The binding site on this acyl carrier protein from Cytophagales posed a problem of mixed chemistry. Its largely helical surface placed aliphatic and aromatic side chains beside acidic ones, so a binder had to cover nonpolar surface without stranding charged groups away from water. Predicted interface scores supplied every binding outcome below, and the structures too were computed, not measured.

Target sequence: MGSYSKLRKIIHVFHLYGINLLGKRKYDNFYQELKMDKVFVLGLIFELELVTKNQLNDEDAYSAQVPAYIIEKLIK

Starting nanobody sequence: EVQLLESGGGEVQPGGSLRLSCAASGFTVSSYLMSWYRQAPGKQREWVSTINYKGSTYYAESVKGRFTISRDNAKNTLYLQMSSLRAEDTAVYYCARFVFPALSPPGEAEAVWGQGTLVTVKP

This is the structural model for those sequences.
């Protein structure tokens, strides 16, 4: 799967969670600014892993604070 | 019918241990993110722990090192092993299965909750 195709799928999953990635919004904190419960952040990561066929290690999944961090790890 | 039934709550002294169980029916626990939440009187329900489809475990900072989430796929049961219990751990404990947006029909993104089991840590 090419990086462009992965990015399109990633954007779609974020939109399903109500997260817009335009501009600086990809740096919004999941917990402080987006007010997400931990389980929904973990669920978002699970769904992103399915569509990208990539995985974050457990430490990265636990510590992720912003969409941009997850995107960077999954685009590779 | 999807159902979750918690058990194993009770009264303990500070420093004590309890093991909570959550028997699931109507779905396979290993196919979902399964979580424990708790609610103390007069407070909002708070996240405690999650185990994902890969078996990875995650914990709230307040319980890390003291609580262990696990599951037994043959019994379709989720567990929370609690140790070094403190007065602030007193709460009703709930297990939950969450339905996520990409895997749910529109308008059905809700959790399934059990009825809860009370854990009281004596002063």
């Amino acid at each position: 799967m090419g990086s462009y195709s992965k990015l399109r799928k990633i954007i779609h999953v974020f939109h399903l969670y109500g997260i817009n990635l335009l501009g600086k919004r990809k740096y919004d904190n999941f917990y402080q600014e987006l007010k997400m419960d931990k389980v929904f952040v973990l669920g978002l990561i699970f769904e992103l892993e399915l569509v990208t066929k990539n995985q974050l290690n457990d430490e990265d999944a636990y510590s992720a604070q912003v969409p941009a961090y997850i995107i960077e790890k999954l685009i590779k | 019918e999807v159902q979750l039934l918690e058990s194993g709550g009770g009264e303990v002294q500070p420093g004590g241990s309890l093991r909570l169980s959550c028997a699931a029916s109507g779905f396979t626990v290993s196919s979902y993110l399964m979580s424990w939440y708790r609610q103390a009187p007069g407070k909002q329900r708070e996240w405690v722990s999650t185990i994902n489809y890969k078996g990875s475990t995650y914990y709230a900072e307040s319980v890390k090192g003291r609580f262990t989430i696990s599951r037994d796929n043959a019994k379709n049961t989720l567990y929370l092993q609690m140790s070094s219990l403190r007065a602030e751990d007193t709460a009703v404990y709930y297990c939950a299965r969450f339905v996520f947006p990409a895997l749910s029909p529109p308008g059905e993104a809700e959790a399934v909750w059990g009825q809860g089991t009370l854990v009281t840590v004596k002063p």

Residues were numbered sequentially along each chain, not by an antibody scheme. Each mutant was compared with the parent sequence, meaning the best design up to that point.

## Mutant 1: position 58

Glutamate was put in place of Tyr58, a binder CDR2 residue that lay against the target's Leu42, Asp58, Ala61 and Tyr62. Predicted binding weakened, and tyrosine was retained. The mutant could not be placed reliably on the target, so its contacts were unknown. A carboxylate was probably a poor match for a largely nonpolar patch that already had an acidic neighbour.

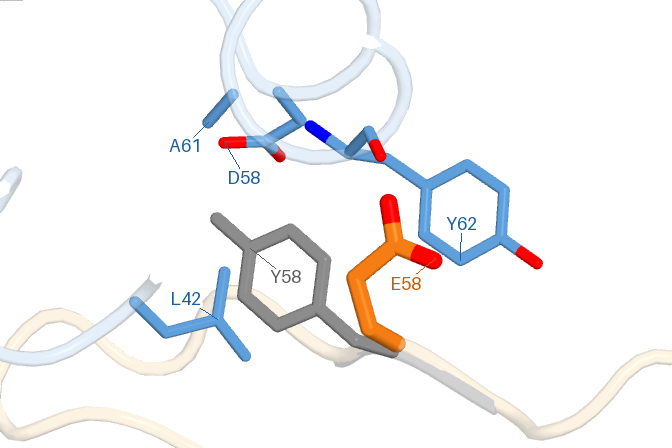
Glutamate (orange) in place of Tyr58 (gray), laid onto the parent's pose, with target Leu42, Asp58, Ala61 and Tyr62 (blue). Each close-up shows one of several predicted models, with close polar atoms joined by dashes; the description keeps to bonds found in a majority of the models.

## Mutant 2: position 102

This mutant carried leucine in place of Ala102 in CDR3, where alanine touched only the target's Glu47 and formed a backbone hydrogen bond to it. The mutation was predicted to help binding and entered the parent sequence. Leucine kept both interactions and also reached target Val13, Leu16 and Val51, apparently covering a hydrophobic patch beyond the reach of a methyl group.

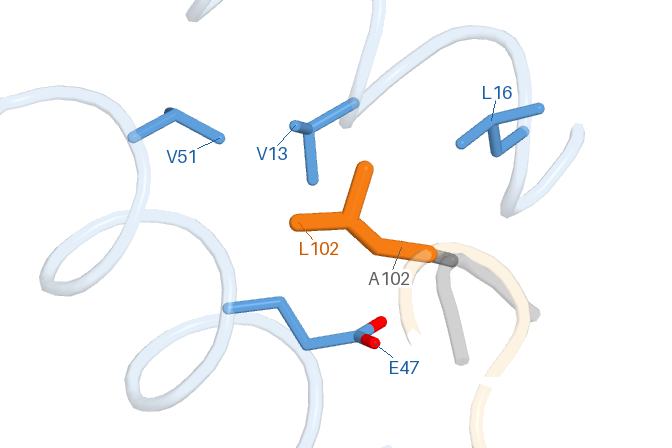
Leucine in place of Ala102, with target Val13, Leu16, Glu47 and Val51.

## Mutant 3: position 58

Phenylalanine was introduced in place of the binder's Tyr58, which in this parent contacted target Leu42, Ala61 and Tyr62. It raised the computed affinity and was carried forward. The ring met the same three residues, so the contacts alone did not explain the gain. Removing the hydroxyl may have lowered the cost of taking the ring out of water.

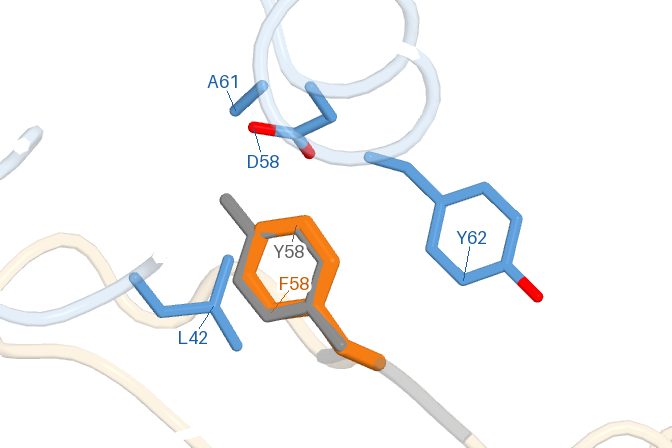
Phenylalanine in place of Tyr58, with target Leu42, Asp58, Ala61 and Tyr62.

## Mutant 4: position 54

Lys54 in CDR2 formed a salt bridge with target Glu49 and a hydrogen bond to the backbone of target Leu56. With arginine in place of Lys54, the modelled interface became neither stronger nor weaker, and lysine stayed. Arginine preserved the salt bridge but exchanged the hydrogen bond for contact with target Gln55, while binder Lys64 came against target Tyr62. Either cation seemed adequate.

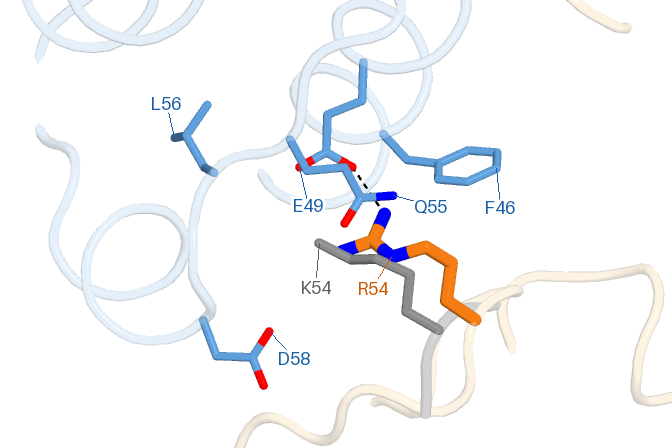
Arginine in place of Lys54, with target Phe46, Glu49, Gln55, Leu56 and Asp58.

## Mutant 5: position 101

Pro101 in CDR3 rested on the target's Leu16 and Tyr17. The mutant with tyrosine in place of Pro101 was predicted to bind far less avidly and was set aside. Tyrosine touched both residues and added a backbone hydrogen bond to target Glu47, but binder Leu102 lost target Val13. Proline's constrained backbone may have held the loop in a shape that suited its neighbours.

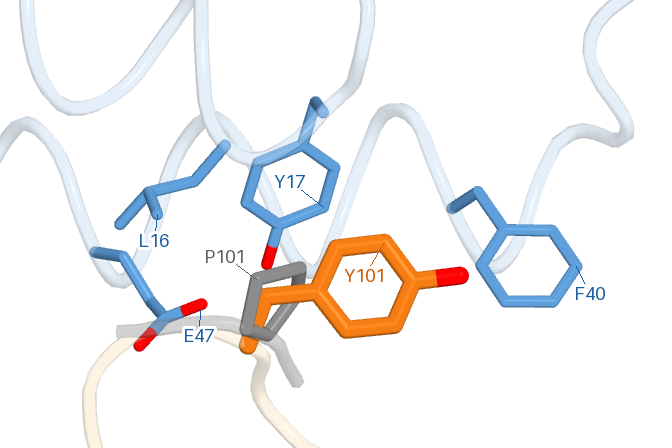
Tyrosine in place of Pro101, with target Leu16, Tyr17, Phe40 and Glu47.

## Mutant 6: position 103

Leu103 in CDR3 contacted target Phe46 and Leu50 and made a backbone hydrogen bond to target Glu47. Given phenylalanine in place of Leu103, expected binding was essentially unaltered, so leucine remained. The hydrogen bond and the Leu50 contact persisted, whereas the Phe46 contact did not. The larger ring appeared to offer no net advantage.

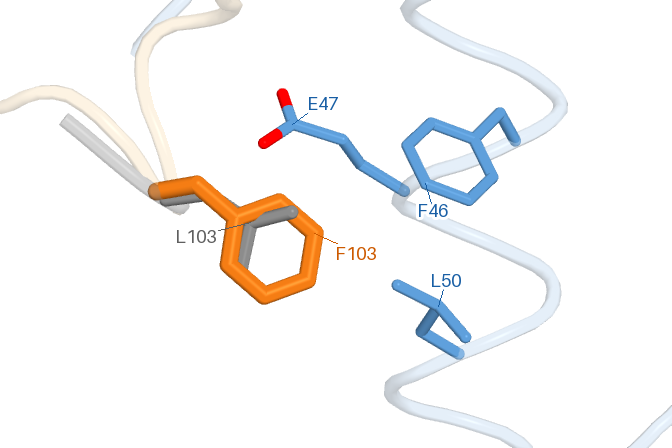
Phenylalanine in place of Leu103, with target Phe46, Glu47 and Leu50.

## Mutant 7: position 56

Asparagine was put in place of Ser56, a CDR2 residue hydrogen-bonded to the target's Asp58. Computed binding weakened relative to the parent sequence, which kept serine. Asparagine still bonded to Asp58 and also pressed against it, while binder Leu102 lost target Val13. The bulkier amide may have shifted the binder slightly, although the contacts did not establish a cause.

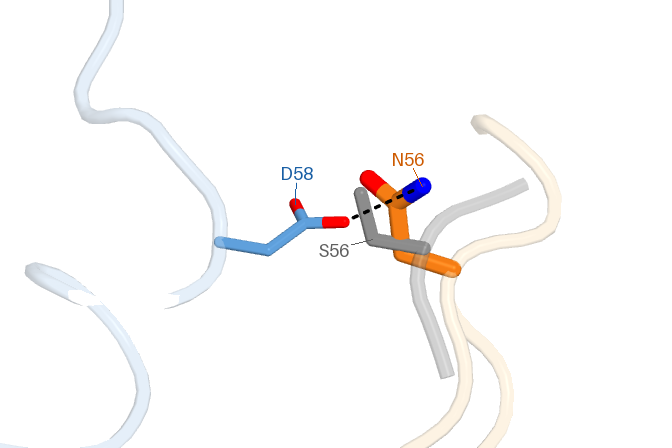
Asparagine in place of Ser56, with target Asp58.

## Mutant 8: position 53

This mutant had proline in place of Tyr53, a CDR2 residue that leaned on target Phe46 and hydrogen-bonded to target Glu49. The mutation was predicted to help binding greatly and was adopted. Proline kept only the Phe46 contact, but binder Lys54 and Phe100 now met that ring too. Binder Leu33 moved from target Leu42 to Val39, Phe100 left target Phe40, and binder Lys64 lost its hydrogen bond to target Tyr62. Proline plausibly stiffened CDR2 and reseated the binder around Phe46, outweighing these losses.

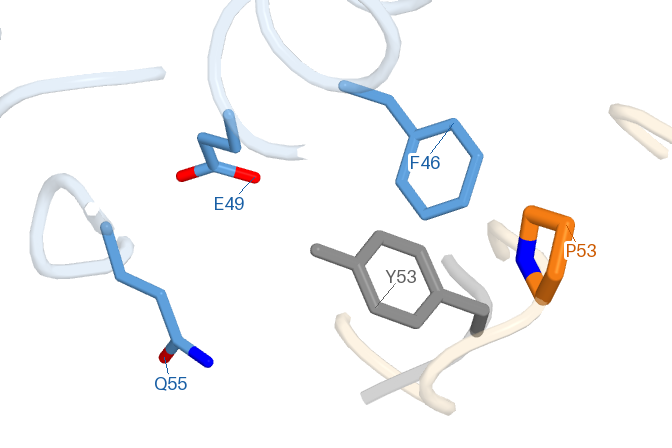
Proline in place of Tyr53, with target Phe46, Glu49 and Gln55.

## Mutant 9: position 33

Leu33 in CDR1 now touched only the target's Val39. Introducing phenylalanine in place of Leu33 raised the predicted affinity, and this mutant became the parent sequence. The ring lay across target Leu42, Gly43 and Phe46, while binder Phe100 traded Phe46 for target Tyr17, Val39 and Phe40. A helical glycine leaves a shallow hollow, which the broad ring probably covered better than leucine could.

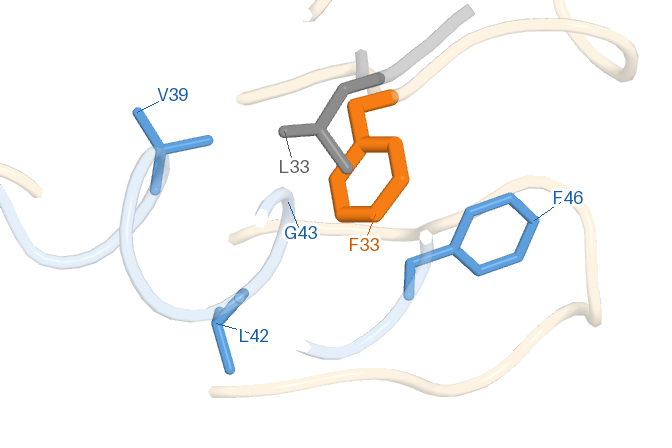
Phenylalanine in place of Leu33, with target Val39, Leu42, Gly43 and Phe46.

## Mutant 10: position 58

The binder's Phe58 covered target Leu42, Asp58, Ala61 and Tyr62. With histidine in place of Phe58, the modelled interface became weaker, and the mutation was dropped. Histidine retained only Leu42. Binder Ser56 lost its hydrogen bond to target Asp58, and binder Trp47 and Tyr59 lost their interactions with Tyr62, although binder Asn52 gained target Phe46. The smaller, more polar ring seemed unable to anchor this region.

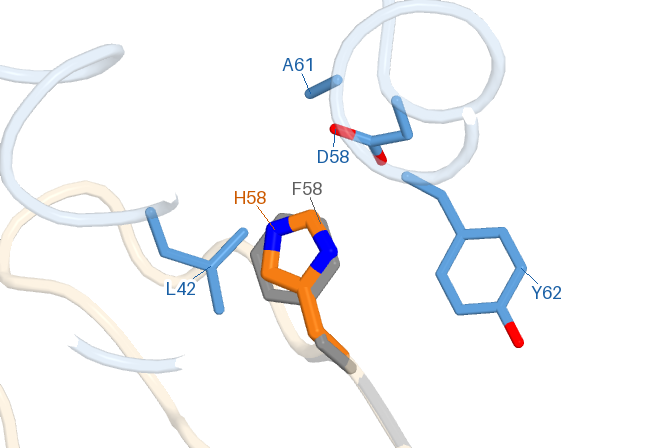
Histidine in place of Phe58, with target Leu42, Asp58, Ala61 and Tyr62.

## Mutant 11: position 54

Arginine in place of Lys54 was tested again, now that the binder's lysine touched target Phe46 as well as pairing with Glu49. The mutant was expected to bind about as well as the parent sequence and was not adopted. Arginine kept both interactions and added target Gln55, and binder Asn52 reached Phe46. As before, the charge appeared to matter more than the group carrying it.

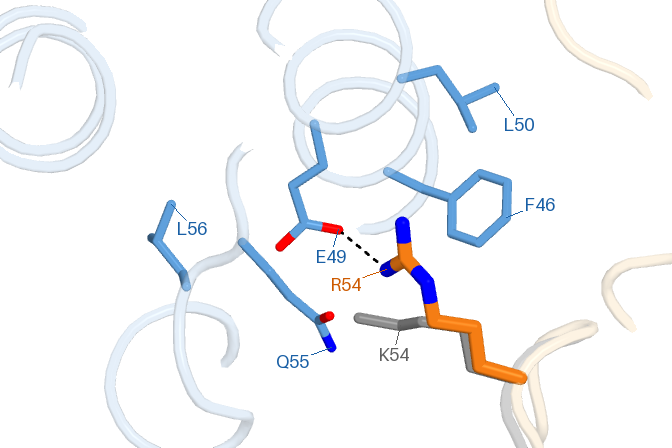
Arginine in place of Lys54, with target Phe46, Glu49, Leu50, Gln55 and Leu56.

## Mutant 12: position 100

Phe100 in CDR3 sat among the target's Tyr17, Val39, Phe40, Gly43 and Glu47. Given tyrosine in place of Phe100, predicted binding was diminished, and phenylalanine stayed. Tyrosine replaced the packing against Val39 with a hydrogen bond to its backbone, and binder Tyr37 no longer packed against target Asp37. The new bond probably did not repay the cost of burying a hydroxyl.

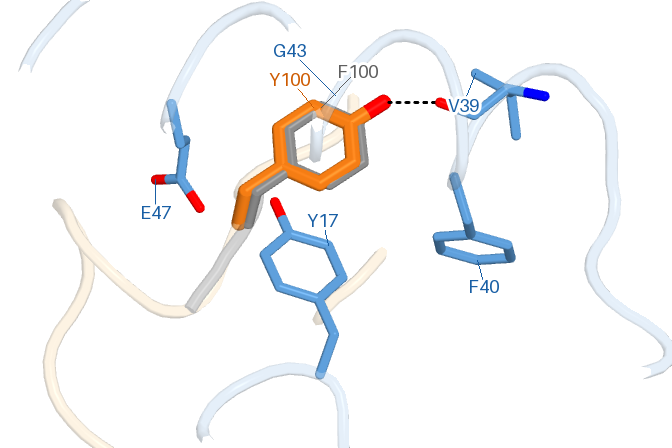
Tyrosine in place of Phe100, with target Tyr17, Val39, Phe40, Gly43 and Glu47.

## Mutant 13: position 102

Lysine was put in place of the binder's Leu102, which contacted target Val13, Leu16, Glu47 and Val51. Computed binding weakened sharply, and leucine was retained. Lysine kept the packing and backbone hydrogen bond with Glu47 but lost all three aliphatic partners. Binder Phe100 and Leu103 both disengaged from Glu47, and Leu103 also from target Leu50. Despite the nearby acid, this patch appeared to require a hydrophobic side chain.

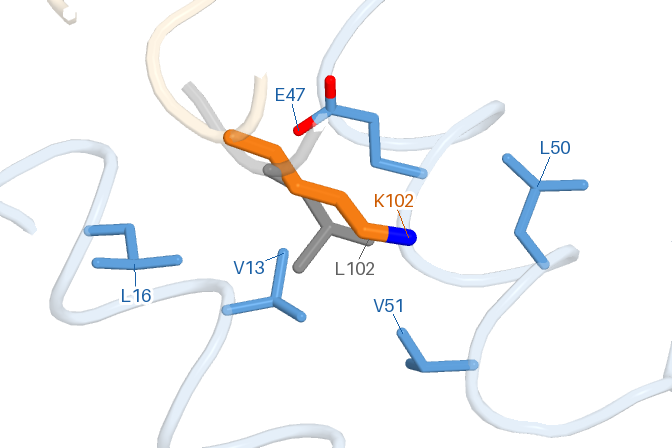
Lysine in place of Leu102, with target Val13, Leu16, Glu47, Leu50 and Val51.

## Mutant 14: position 101

This mutant carried isoleucine in place of Pro101, the binder residue lying on target Leu16 and Tyr17. The mutation was predicted to hurt binding and was discarded. Like tyrosine, isoleucine kept both contacts and gained a backbone hydrogen bond to target Glu47. However, binder Phe100 lost Tyr17, and binder Leu102 lost target Leu16 and Val51, again suggesting that proline organized the loop.

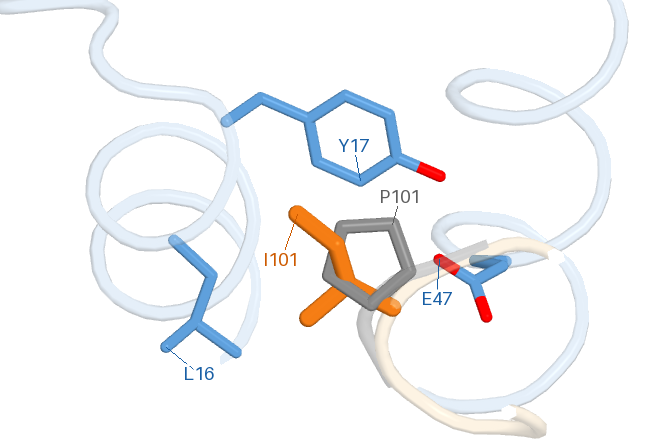
Isoleucine in place of Pro101, with target Leu16, Tyr17 and Glu47.

## Mutant 15: position 58

Leucine was introduced in place of the binder's Phe58, whose ring spanned target Leu42, Asp58, Ala61 and Tyr62. It lowered the predicted affinity greatly, so phenylalanine remained. Leucine reached only Leu42 and Tyr62. The salt bridge from binder Lys54 to target Glu49 disappeared, as did the hydrogen bonds from binder Ser56 and Tyr59. Hydrophobicity alone seemed insufficient without a broad, flat ring to support CDR2.

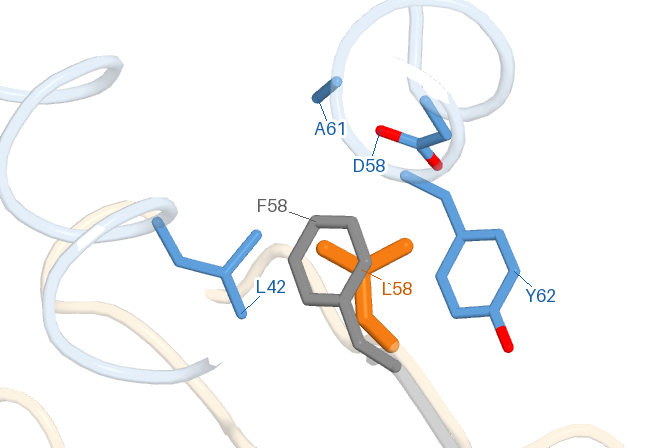
Leucine in place of Phe58, with target Leu42, Asp58, Ala61 and Tyr62.

## Mutant 16: position 109

Ala109 in CDR3 had no persistent contact with the target. With proline in place of Ala109, the modelled interface was about as strong as before, and alanine stayed. Proline made no lasting contact either, which probably explained the indifference.

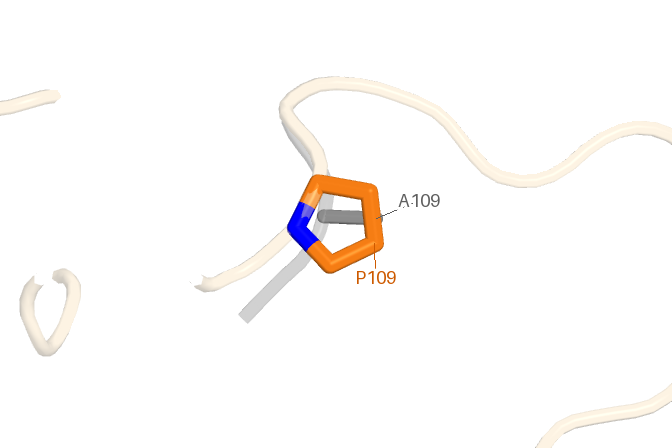
Proline in place of Ala109, with no target residue near enough to be drawn.

## Mutant 17: position 110

Glu110 in CDR3 touched the target's Phe40. The mutant with aspartate in place of Glu110 was predicted to bind about as avidly as the parent sequence, which was kept. Aspartate also met Phe40, suggesting that side-chain length mattered little here.

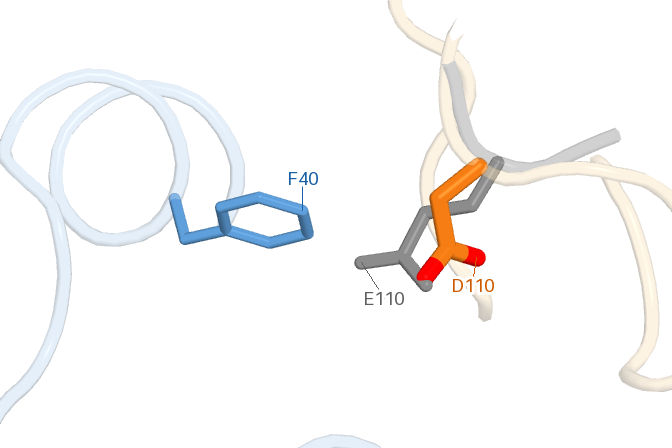
Aspartate in place of Glu110, with target Phe40.

## Mutant 18: position 110

Proline in place of the binder's Glu110 removed the charge beside target Phe40. Expected binding was essentially unaltered, and glutamate remained. Proline maintained the Phe40 contact, so the carboxylate appeared dispensable.

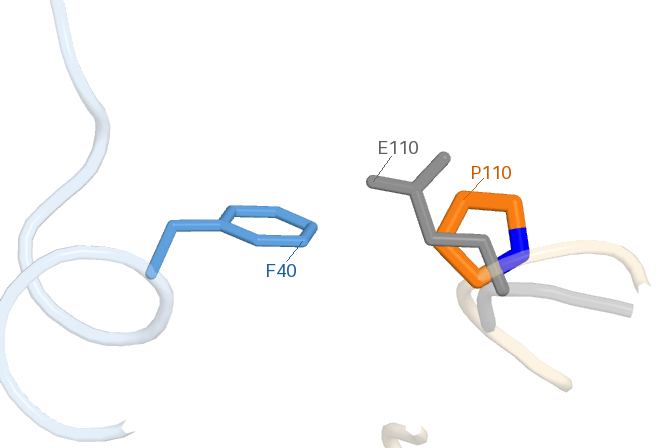
Proline in place of Glu110, with target Phe40.

## Overall design and site preferences

The best design was mutant 9, which combined phenylalanine in place of Leu33, proline in place of Tyr53, phenylalanine in place of Tyr58 and leucine in place of Ala102. It was predicted to bind far better than the starting nanobody, and its interface was modelled with confidence.

Final sequence: EVQLLESGGGEVQPGGSLRLSCAASGFTVSSYFMSWYRQAPGKQREWVSTINPKGSTFYAESVKGRFTISRDNAKNTLYLQMSSLRAEDTAVYYCARFVFPLLSPPGEAEAVWGQGTLVTVKP

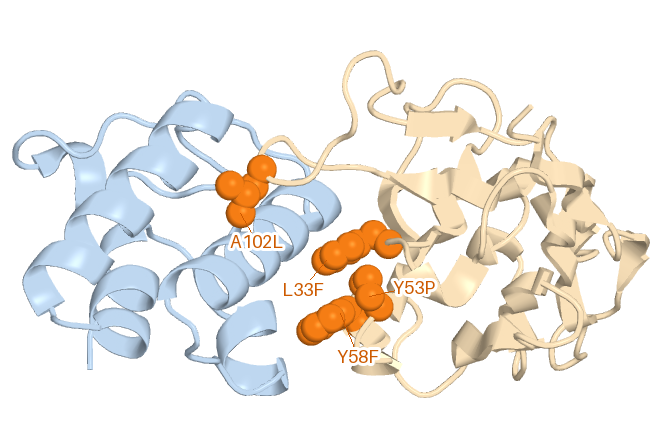
The whole final complex, with the target in pale blue, the binder in pale orange and side chains that differ from the start as orange spheres.

The predictions favored a nonpolar interface built from all three binder loops. Phenylalanine was preferred at position 33, over target Leu42, Gly43 and Phe46; at position 58, against target Leu42, Ala61 and Tyr62; and at position 100, among target Tyr17, Val39 and Phe40. Leucine at 102 suited the aliphatic patch of target Val13, Leu16 and Val51. Prolines at 53 and 101 were favored, probably because they positioned their neighbours.

Around this core, the models favored small serine over asparagine at binder position 56 for bonding to target Asp58, and accepted lysine or arginine at 54 opposite target Glu49. Target Glu47 was met by backbone hydrogen bonds from binder residues 102 and 103. Position 103 took leucine or phenylalanine, and 109 and 110 tolerated the mutations tried. The predictions disfavored charge at 58 or 102, a smaller or non-aromatic side chain at 58, a ring hydroxyl at 58 or 100, and loss of the proline at 101.